Client: The target is a bacterial cytochrome c domain-containing protein: MRLHALLVITLVAACGEDVIGEDTAASCPPTDPPSFTNFGEAFFTSYCLDCHSQAKRGDDRNGAPVTIDFDTRSLVRENTSRIDKQAAFGPAAQNRLMPPSDHAAQPTDAERIRLGEYIGCEIGR

The starting nanobody, numbered sequentially along its chain, is: QVQLVESGGGVVQPGRSLRLSCAASGSTSSINFTGWYRQAPGKQRELVASINLLLGSKNYADSVKGRFTISRDNSKNTMYLQMNSLKPEDTAVYYCYALERTAPGLIVSNSKKYWGQGTQVTVSS

Structure prediction before any mutation:
Amino acid sequence: MRLHALLVITLVAACGEDVIGEDTAASCPPTDPPSFTNFGEAFFTSYCLDCHSQAKRGDDRNGAPVTIDFDTRSLVRENTSRIDKQAAFGPAAQNRLMPPSDHAAQPTDAERIRLGEYIGCEIGR
Amino acid sequence: QVQLVESGGGVVQPGRSLRLSCAASGSTSSINFTGWYRQAPGKQRELVASINLLLGSKNYADSVKGRFTISRDNSKNTMYLQMNSLKPEDTAVYYCYALERTAPGLIVSNSKKYWGQGTQVTVSS
């Protein structure tokens, strides 16, 4: 009863990062593993680069921190834990913090599972 | 420079079907999402169905799952919405939309939404 109101109030700046989910424990599948080329580039282009792009400036970033971008595999690899905890599904967690609920496109549950597997592949898990 | 033209709207009785079409023309190679939004009088525009053209995934609003089917004819650059078992609450202006992909790399175009003119669907007894 008393504590329930506080958890809702400040969760959302669109594309902001002040709230963090849980490590998914997702691992790289042994067959047909997702890679940046066969999955990741398309995923980040579809759902993330509206805000998390080096080409976005100021208000066009909708609150995304200036240094958190996913334009390239190298940039994604710098942020694997963050991506996992914000957007991926795996055995230990189902994270739906990103994209924000008001984003024009949202990943499907299957795509979030695949994202977790992709992160697992990038980090050798 | 994408143009979207909807067709197929009309007035139908509850329980009937309609098929909406969206023909795309212009510089369509950069489009990564296409689909349908609808807006009823006095309500916010809401997502109905979408196709991720990069990943092939389809998404539906809960209110239309099992009744509506989105599809695309790749050879005609045309997207369809098959609307079965129509209800009065499906009455709205239906808008085709497209999202321009952000290209990976050092320079990324801003996300752009393209909207059709809208087609009226009225379901009344």
């Amino acid at each position: 009863m008393r504590l329930h109101a506080l958890l809702v109030i400040t969760l959302v700046a669109a594309c902001g990062e002040d709230v963090i989910g849980e490590d998914t424990a997702a691992s790289c599948p042994p067959t047909d593993p997702p890679s940046f080329t066969n999955f990741g580039e398309a995923f980040f282009t579809s759902y993330c680069l509206d805000c998390h792009s080096q080409a976005k400036r100021g208000d066009d970033r909708n609150g995304a921190p200036v240094t958190i971008d996913f334009d390239t595999r190298s940039l994604v690899r710098e942020n694997t834990s963050r991506i996992d905890k914000q957007a991926a599904f795996g055995p230990a967690a189902q994270n739906r913090l990103m994209p924000p609920s008001d984003h024009a496109a949202q990943p499907t549950d299957a795509e979030r599972i695949r994202l977790g597997e992709y992160i697992g592949c990038e980090i050798g898990r | 420079q994408v143009q979207l033209v909807e067709s197929g709207g009309g007035v139908v009785q509850p329980g009937r079907s309609l098929r909406l079409s969206c023909a795309a023309s212009g510089s369509t190679s950069s489009i990564n999402f296409t689909g349908w939004y609808r807006q009823a009088p006095g309500k916010q525009r809401e997502l109905v169905a979408s196709i991720n053209l990069l990943l092939g995934s389809k998404n539906y609003a809960d209110s239309v799952k099992g009744r509506f089917t989105i599809s695309r004819d790749n050879s005609k650059n045309t997207m369809y919405l098959q609307m079965n078992s129509l209800k009065p609450e499906d009455t709205a202006v239906y808008y085709c939309y497209a999202l321009e992909r952000t290209a990976p790399g050092l320079i990324v175009s801003n996300s752009k939404k393209y909207w059709g003119q809208g087609t009226q669907v009225t379901v009344s007894s």

Consultant: The structures are modeled, so every effect on binding is a prediction, not a measurement.

Client: Does the first trial, N52T in the binder's CDR2, reduce its hold on the target?

Consultant: Yes, the predicted hold is reduced. Threonine is shorter than asparagine and branched, but neither design has a reliable placement on the target, so contacts cannot explain the loss.

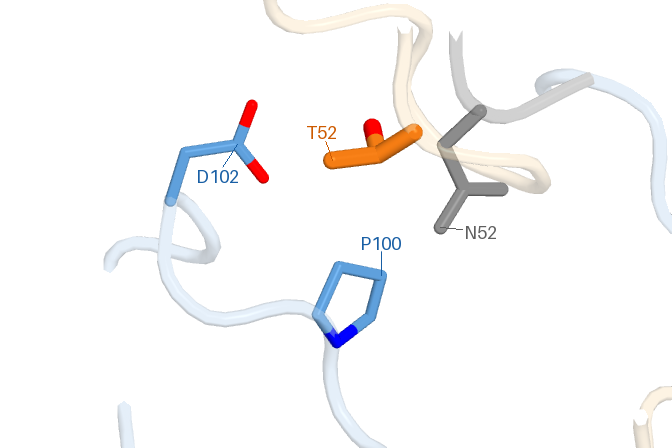
N52T near target P100 and D102, with the old binder laid onto the new pose, the old side chain gray, the new one orange and target residues blue. The close-ups each come from a single predicted structure, whose polar contacts are dashed; some don't hold up in repeat predictions, and the text doesn't count them.

Client: Does F33L/L54Q, in CDR1 and CDR2, undermine the incumbent, our best design so far?

Consultant: Yes, it is predicted to. One mutation removes an aromatic ring and the other makes a greasy side chain polar. The pose stays uncertain, and neither can be blamed alone.

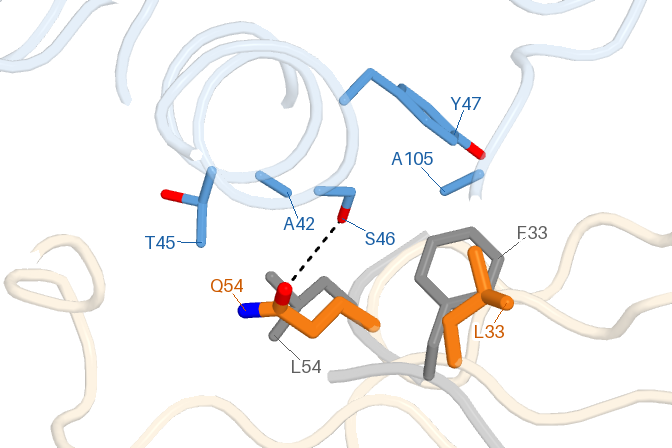
F33L/L54Q with target A42, T45, S46, Y47 and A105.

Client: Would swapping to S57Q/P104K, in CDR2 and CDR3, improve binding?

Consultant: No, it is a predicted setback. It lengthens a small polar residue and trades a rigid proline for a flexible, charged lysine, without settling the binder anywhere.

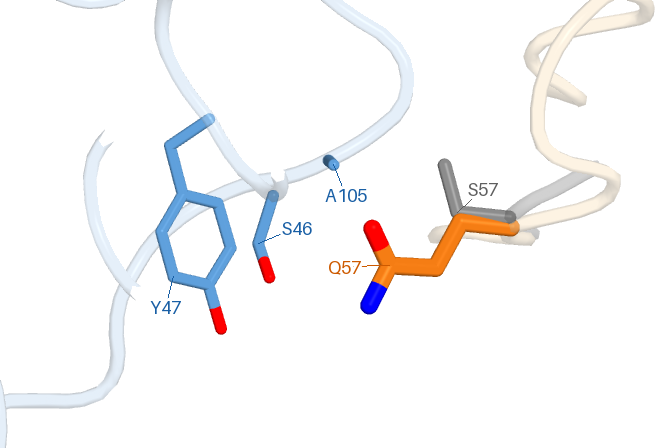
S57Q near target S46, Y47 and A105, with the old binder laid onto the new pose.

Client: Does F33Y/S57I weaken the hold?

Consultant: Yes, the modeled hold weakens. Binder position 33 gains a hydroxyl while 57 loses one, but there is still no dependable interface to interpret.

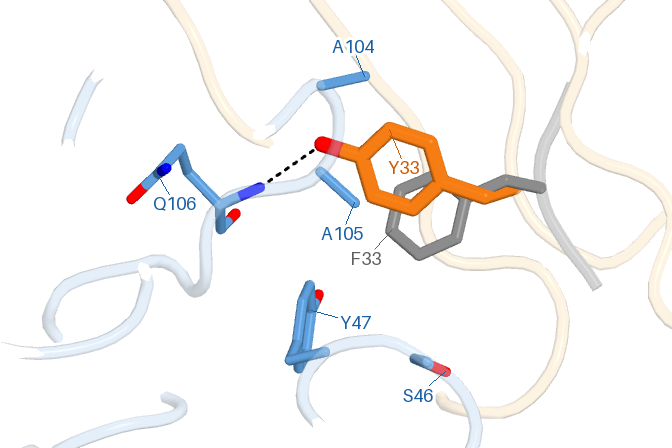
F33Y with target S46, Y47, A104, A105 and Q106.

Client: Does L55Q/S111G, in CDR2 and CDR3, undercut the incumbent?

Consultant: Yes, by prediction it does. A hydrophobic leucine turns polar and a serine loses its side chain. With the docking unresolved, the cause is unclear.

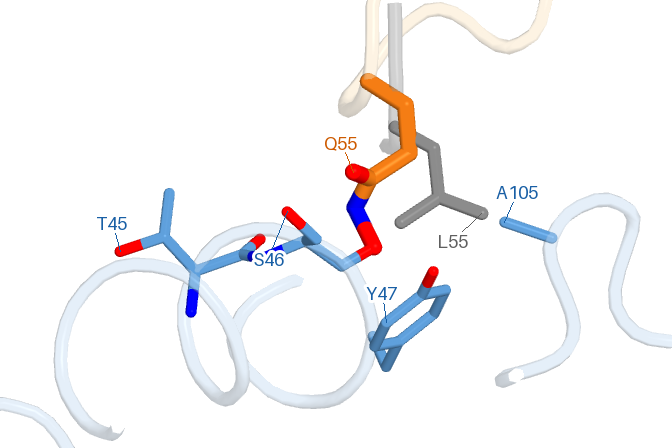
L55Q near target T45, S46, Y47 and A105, with the old binder laid onto the new pose.

Client: Would L55K be an improvement?

Consultant: No, it is a computed setback. Charge suits this position less than leucine does, though no trustworthy pose shows why.

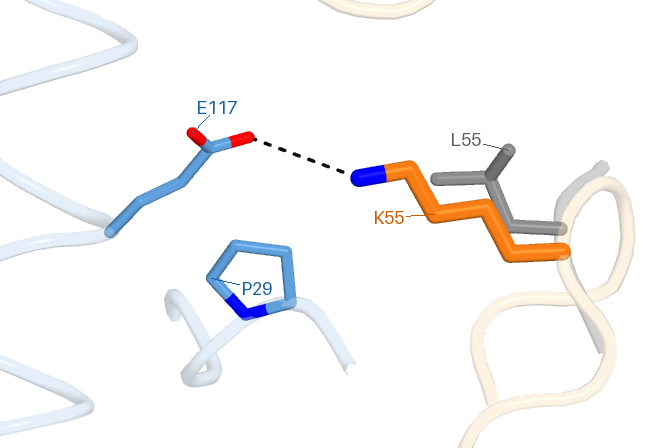
L55K near target P29 and E117, with the old binder laid onto the new pose.

Client: Does S57K/T102Q, in CDR2 and CDR3, loosen the hold?

Consultant: Yes, the expected hold is looser. Two short hydroxyl side chains become long ones, and the placement remains doubtful. The starting design is still the incumbent.

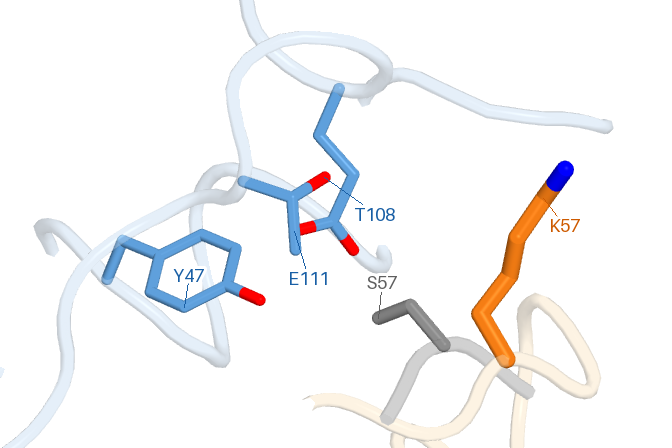
S57K with target Y47, T108 and E111.

Client: Does V108Y/S109Y in CDR3 undermine it?

Consultant: No, it builds on it in the predictions and becomes the incumbent. A credible pose appears, with binder Y109 resting against L49 in a target loop, while binder Y108 finds no lasting partner. A broad ring against a leucine is a plausible anchor, but the two mutations share the credit.

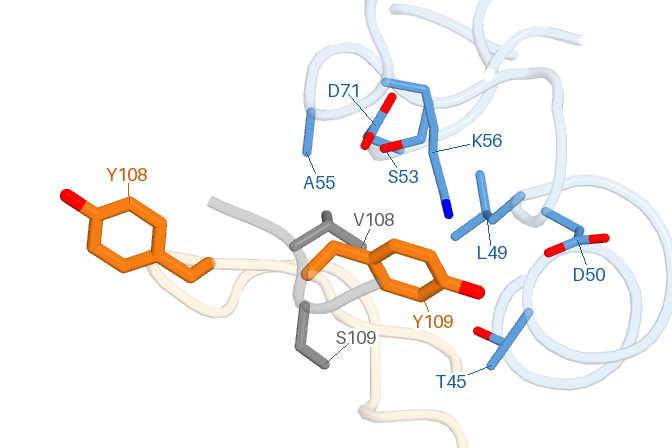
V108Y/S109Y with target T45, L49, D50, S53, A55, K56 and D71.

Client: Would moving to K58I/L106G, in CDR2 and CDR3, improve binding?

Consultant: Yes, it is a predicted improvement, and both carry forward. Binder position 58 only grazes target T108 before and after, and 106 has no consistent contact either way. The contacts leave this gain unexplained.

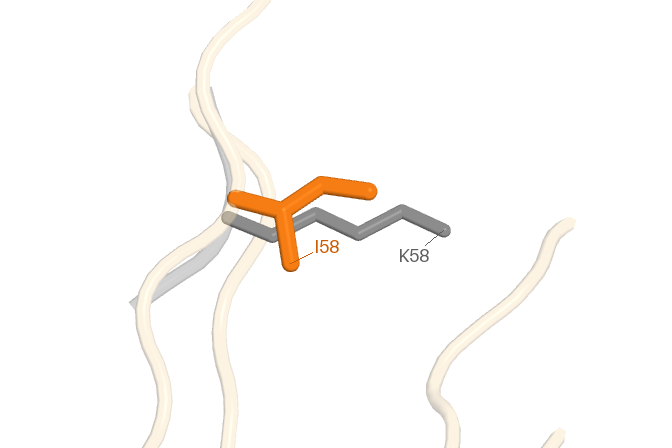
K58I, with no target residue close enough to draw.

Client: Does E100A in CDR3 reduce the hold?

Consultant: No, the modeled hold becomes firmer, so A100 stays. Neither side chain steadily touches the target, but the neighbors shift. Binder L99 now meets target S46, and binder N110 meets target A55. Binder S111 trades its hydrogen bond to target D50 for a backbone one to target K56, while binder R101 lets go of target T45. Removing the charged glutamate may let the loop sit more comfortably.

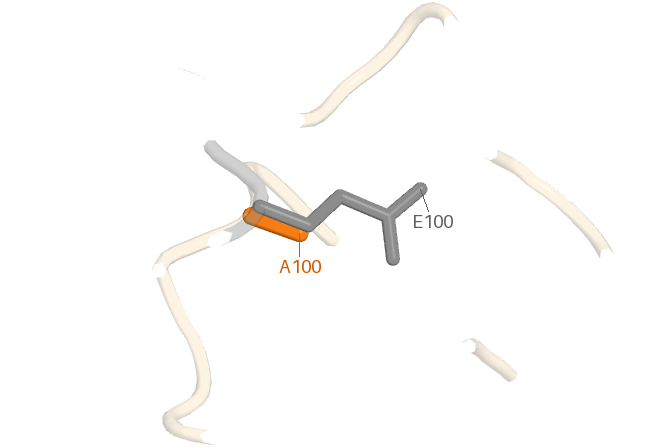
E100A, with no target residue close enough to draw.

Client: Does F33I undermine the incumbent?

Consultant: Yes, it is predicted to. The binder's phenylalanine lies against target Y47 and A105, whereas isoleucine touches only target S46. Binder L99, K113 and W115 also lose contact with target S46, D50 and A104, respectively. The flat ring seems to fit in a way a branched chain cannot.

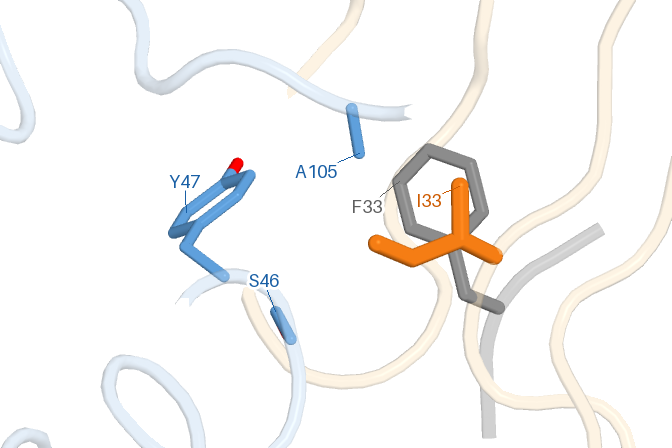
F33I with target S46, Y47 and A105.

Client: Would F33V/Y109N serve better?

Consultant: No, it is a computed setback. Binder V33 likewise exchanges target Y47 and A105 for S46. Binder N109 still touches target L49 but lacks the backbone hydrogen bond that Y109 makes to target S53. New contacts, binder Y37 bonding to the backbone of target H103 and binder L99 touching target D50, do not compensate. Either lost ring could be responsible.

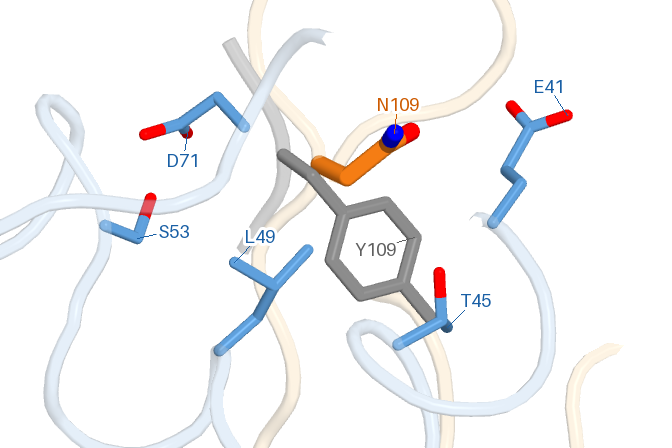
Y109N with target E41, T45, L49, S53 and D71.

Client: Does F33P/I107L, in CDR1 and CDR3, weaken the hold?

Consultant: Yes, the predicted hold is greatly reduced. Binder position 33 loses target Y47 and A105, and binder position 107 loses target T72, with nothing steady in return. Binder L55, L99 and N110 also come away from target F43, S46 and A55. Proline restricts the backbone and may distort its loop, though I107L could contribute too.

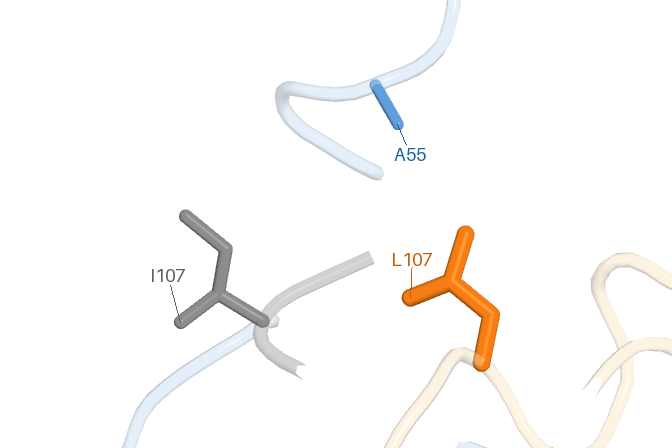
I107L near target A55, with the old binder laid onto the new pose.

Client: Does N110R in CDR3 undercut the incumbent?

Consultant: Yes, in the model it does. Arginine keeps the contact with target A55 but loses asparagine's hydrogen bond to target K56. A positive side chain is probably a poor neighbor for that lysine.

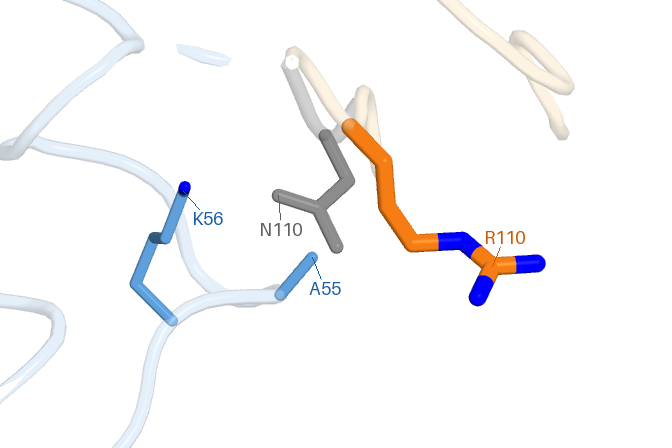
N110R with target A55 and K56.

Client: Would swapping to L55W improve binding?

Consultant: No, it is a large predicted setback. Binder L55 nestles among target F39, A42, F43 and E111, and with tryptophan the binder has no reliable pose at all. This largely hydrophobic spot appears to favor a modest nonpolar side chain, with tryptophan too bulky. That also fits the earlier losses with lysine and glutamine.

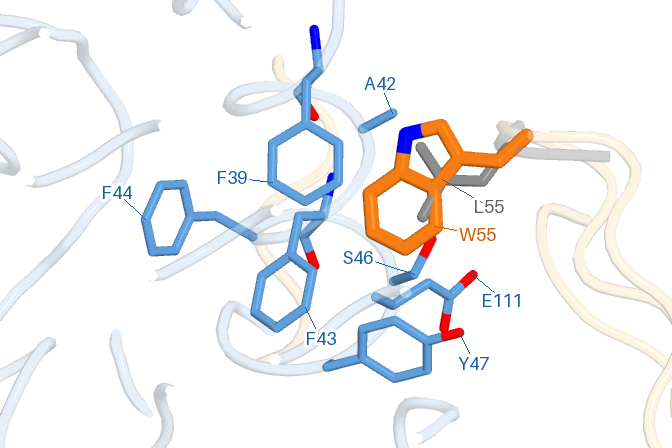
L55W laid onto the earlier design's pose, with target F39, A42, F43, F44, S46, Y47 and E111.

Client: Does L99N in CDR3 reduce the hold?

Consultant: No, the computed hold becomes firmer, and N99 joins the incumbent. Leucine touches target S46, while asparagine has no stable partner. Binder F33 also leaves target Y47, binder N110 leaves target A55, and binder S111 loses its bond to target K56. These losses cannot account for the gain.

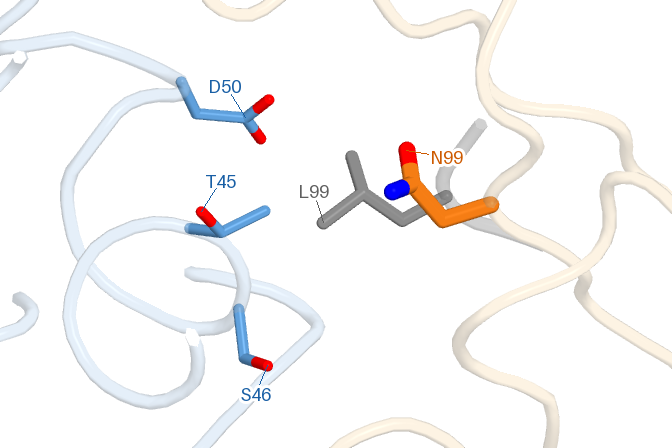
L99N with target T45, S46 and D50.

Client: Does F33V/S57T undermine the incumbent?

Consultant: Yes, severely, according to the predictions. Binder V33 keeps target A105 and adds S46, while binder T57 keeps serine's hydrogen bond to target E111 and also presses against it. Binder Y37 and N99 gain hydrogen bonds to the target backbone at H103 and S46, and binder N110 touches target K56. Only binder Y109's contact with target T45 is lost. The contacts do not explain so large a drop, though every trial replacing F33 so far has fared worse.

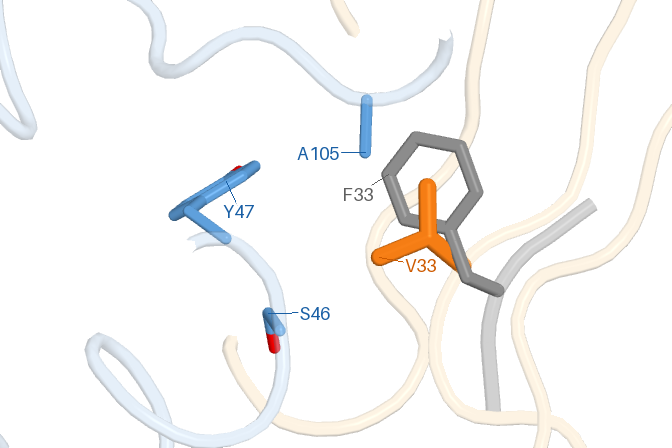
F33V with target S46, Y47 and A105.

Client: Would R101V/A103Y in CDR3 be an improvement?

Consultant: Yes, it is a predicted improvement, and both are kept. Neither old residue steadily contacts the target. Now binder V101 sits against T45 on a target helix, and binder Y103 hydrogen-bonds to it, plausibly matching threonine's methyl and hydroxyl groups. Binder Y109 leaves T45 for target D50 and S53, bonding to the D50 backbone, while binder Y108 loses a contact with target Q54. Neither mutation's share is isolated.

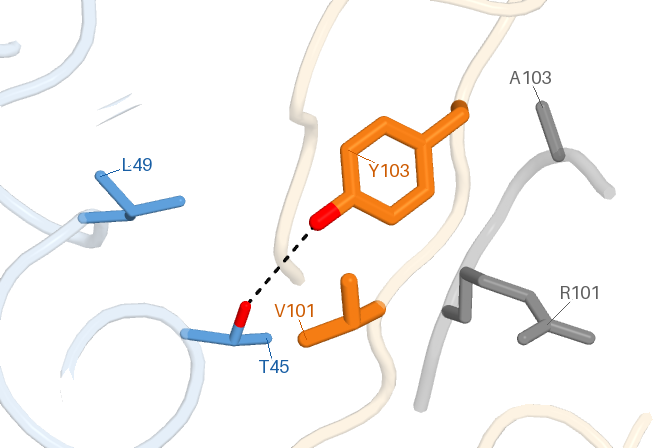
R101V/A103Y with target T45 and L49.

Client: Which design is best overall?

Consultant: This last incumbent, which is predicted to bind far better than the start and has a confidently modeled interface. It carries K58I/L99N/E100A/R101V/A103Y/L106G/V108Y/S109Y: QVQLVESGGGVVQPGRSLRLSCAASGSTSSINFTGWYRQAPGKQRELVASINLLLGSINYADSVKGRFTISRDNSKNTMYLQMNSLKPEDTAVYYCYANAVTYPGGIYYNSKKYWGQGTQVTVSS

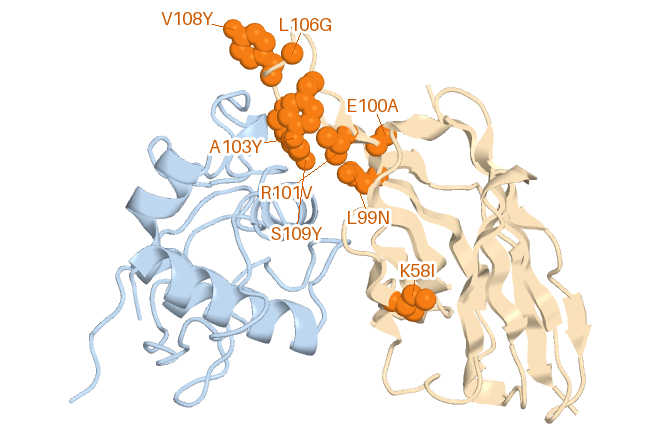
The whole final complex, with the target pale blue, the binder pale orange and side chains that differ from the start as orange spheres.

Client: What does this target want from a binder?

Consultant: Around the target helix bearing A42 to Y47, the predictions favor snug nonpolar packing edged with hydrogen bonds. Binder L55 sits among target F39, A42, F43 and E111, with binder L54 against target A42 and T45. Binder N52 bonds to target S46 and Y47, and the small binder S57 to target E111. Binder V101 and Y103 together engage target T45.

On the target's loops, they favor aromatic rings with polar support. Binder Y109 spreads over target L49, D50, S53 and K56, while binder S111 hydrogen-bonds to D50 and binder K113 forms a salt bridge with it. Binder F33 covers target A105, binder Y97 and framework Y37 meet target A104, and binder N59 touches target T108. Without direct contact, alanine is favored over glutamate at binder position 100, and asparagine over leucine at 99.

The predictions disfavor bulk or charge at binder position 55, threonine at 52 and arginine at 110. They also favor leaving binder F33 and S57 alone, although the evidence for S57 comes only from paired mutations.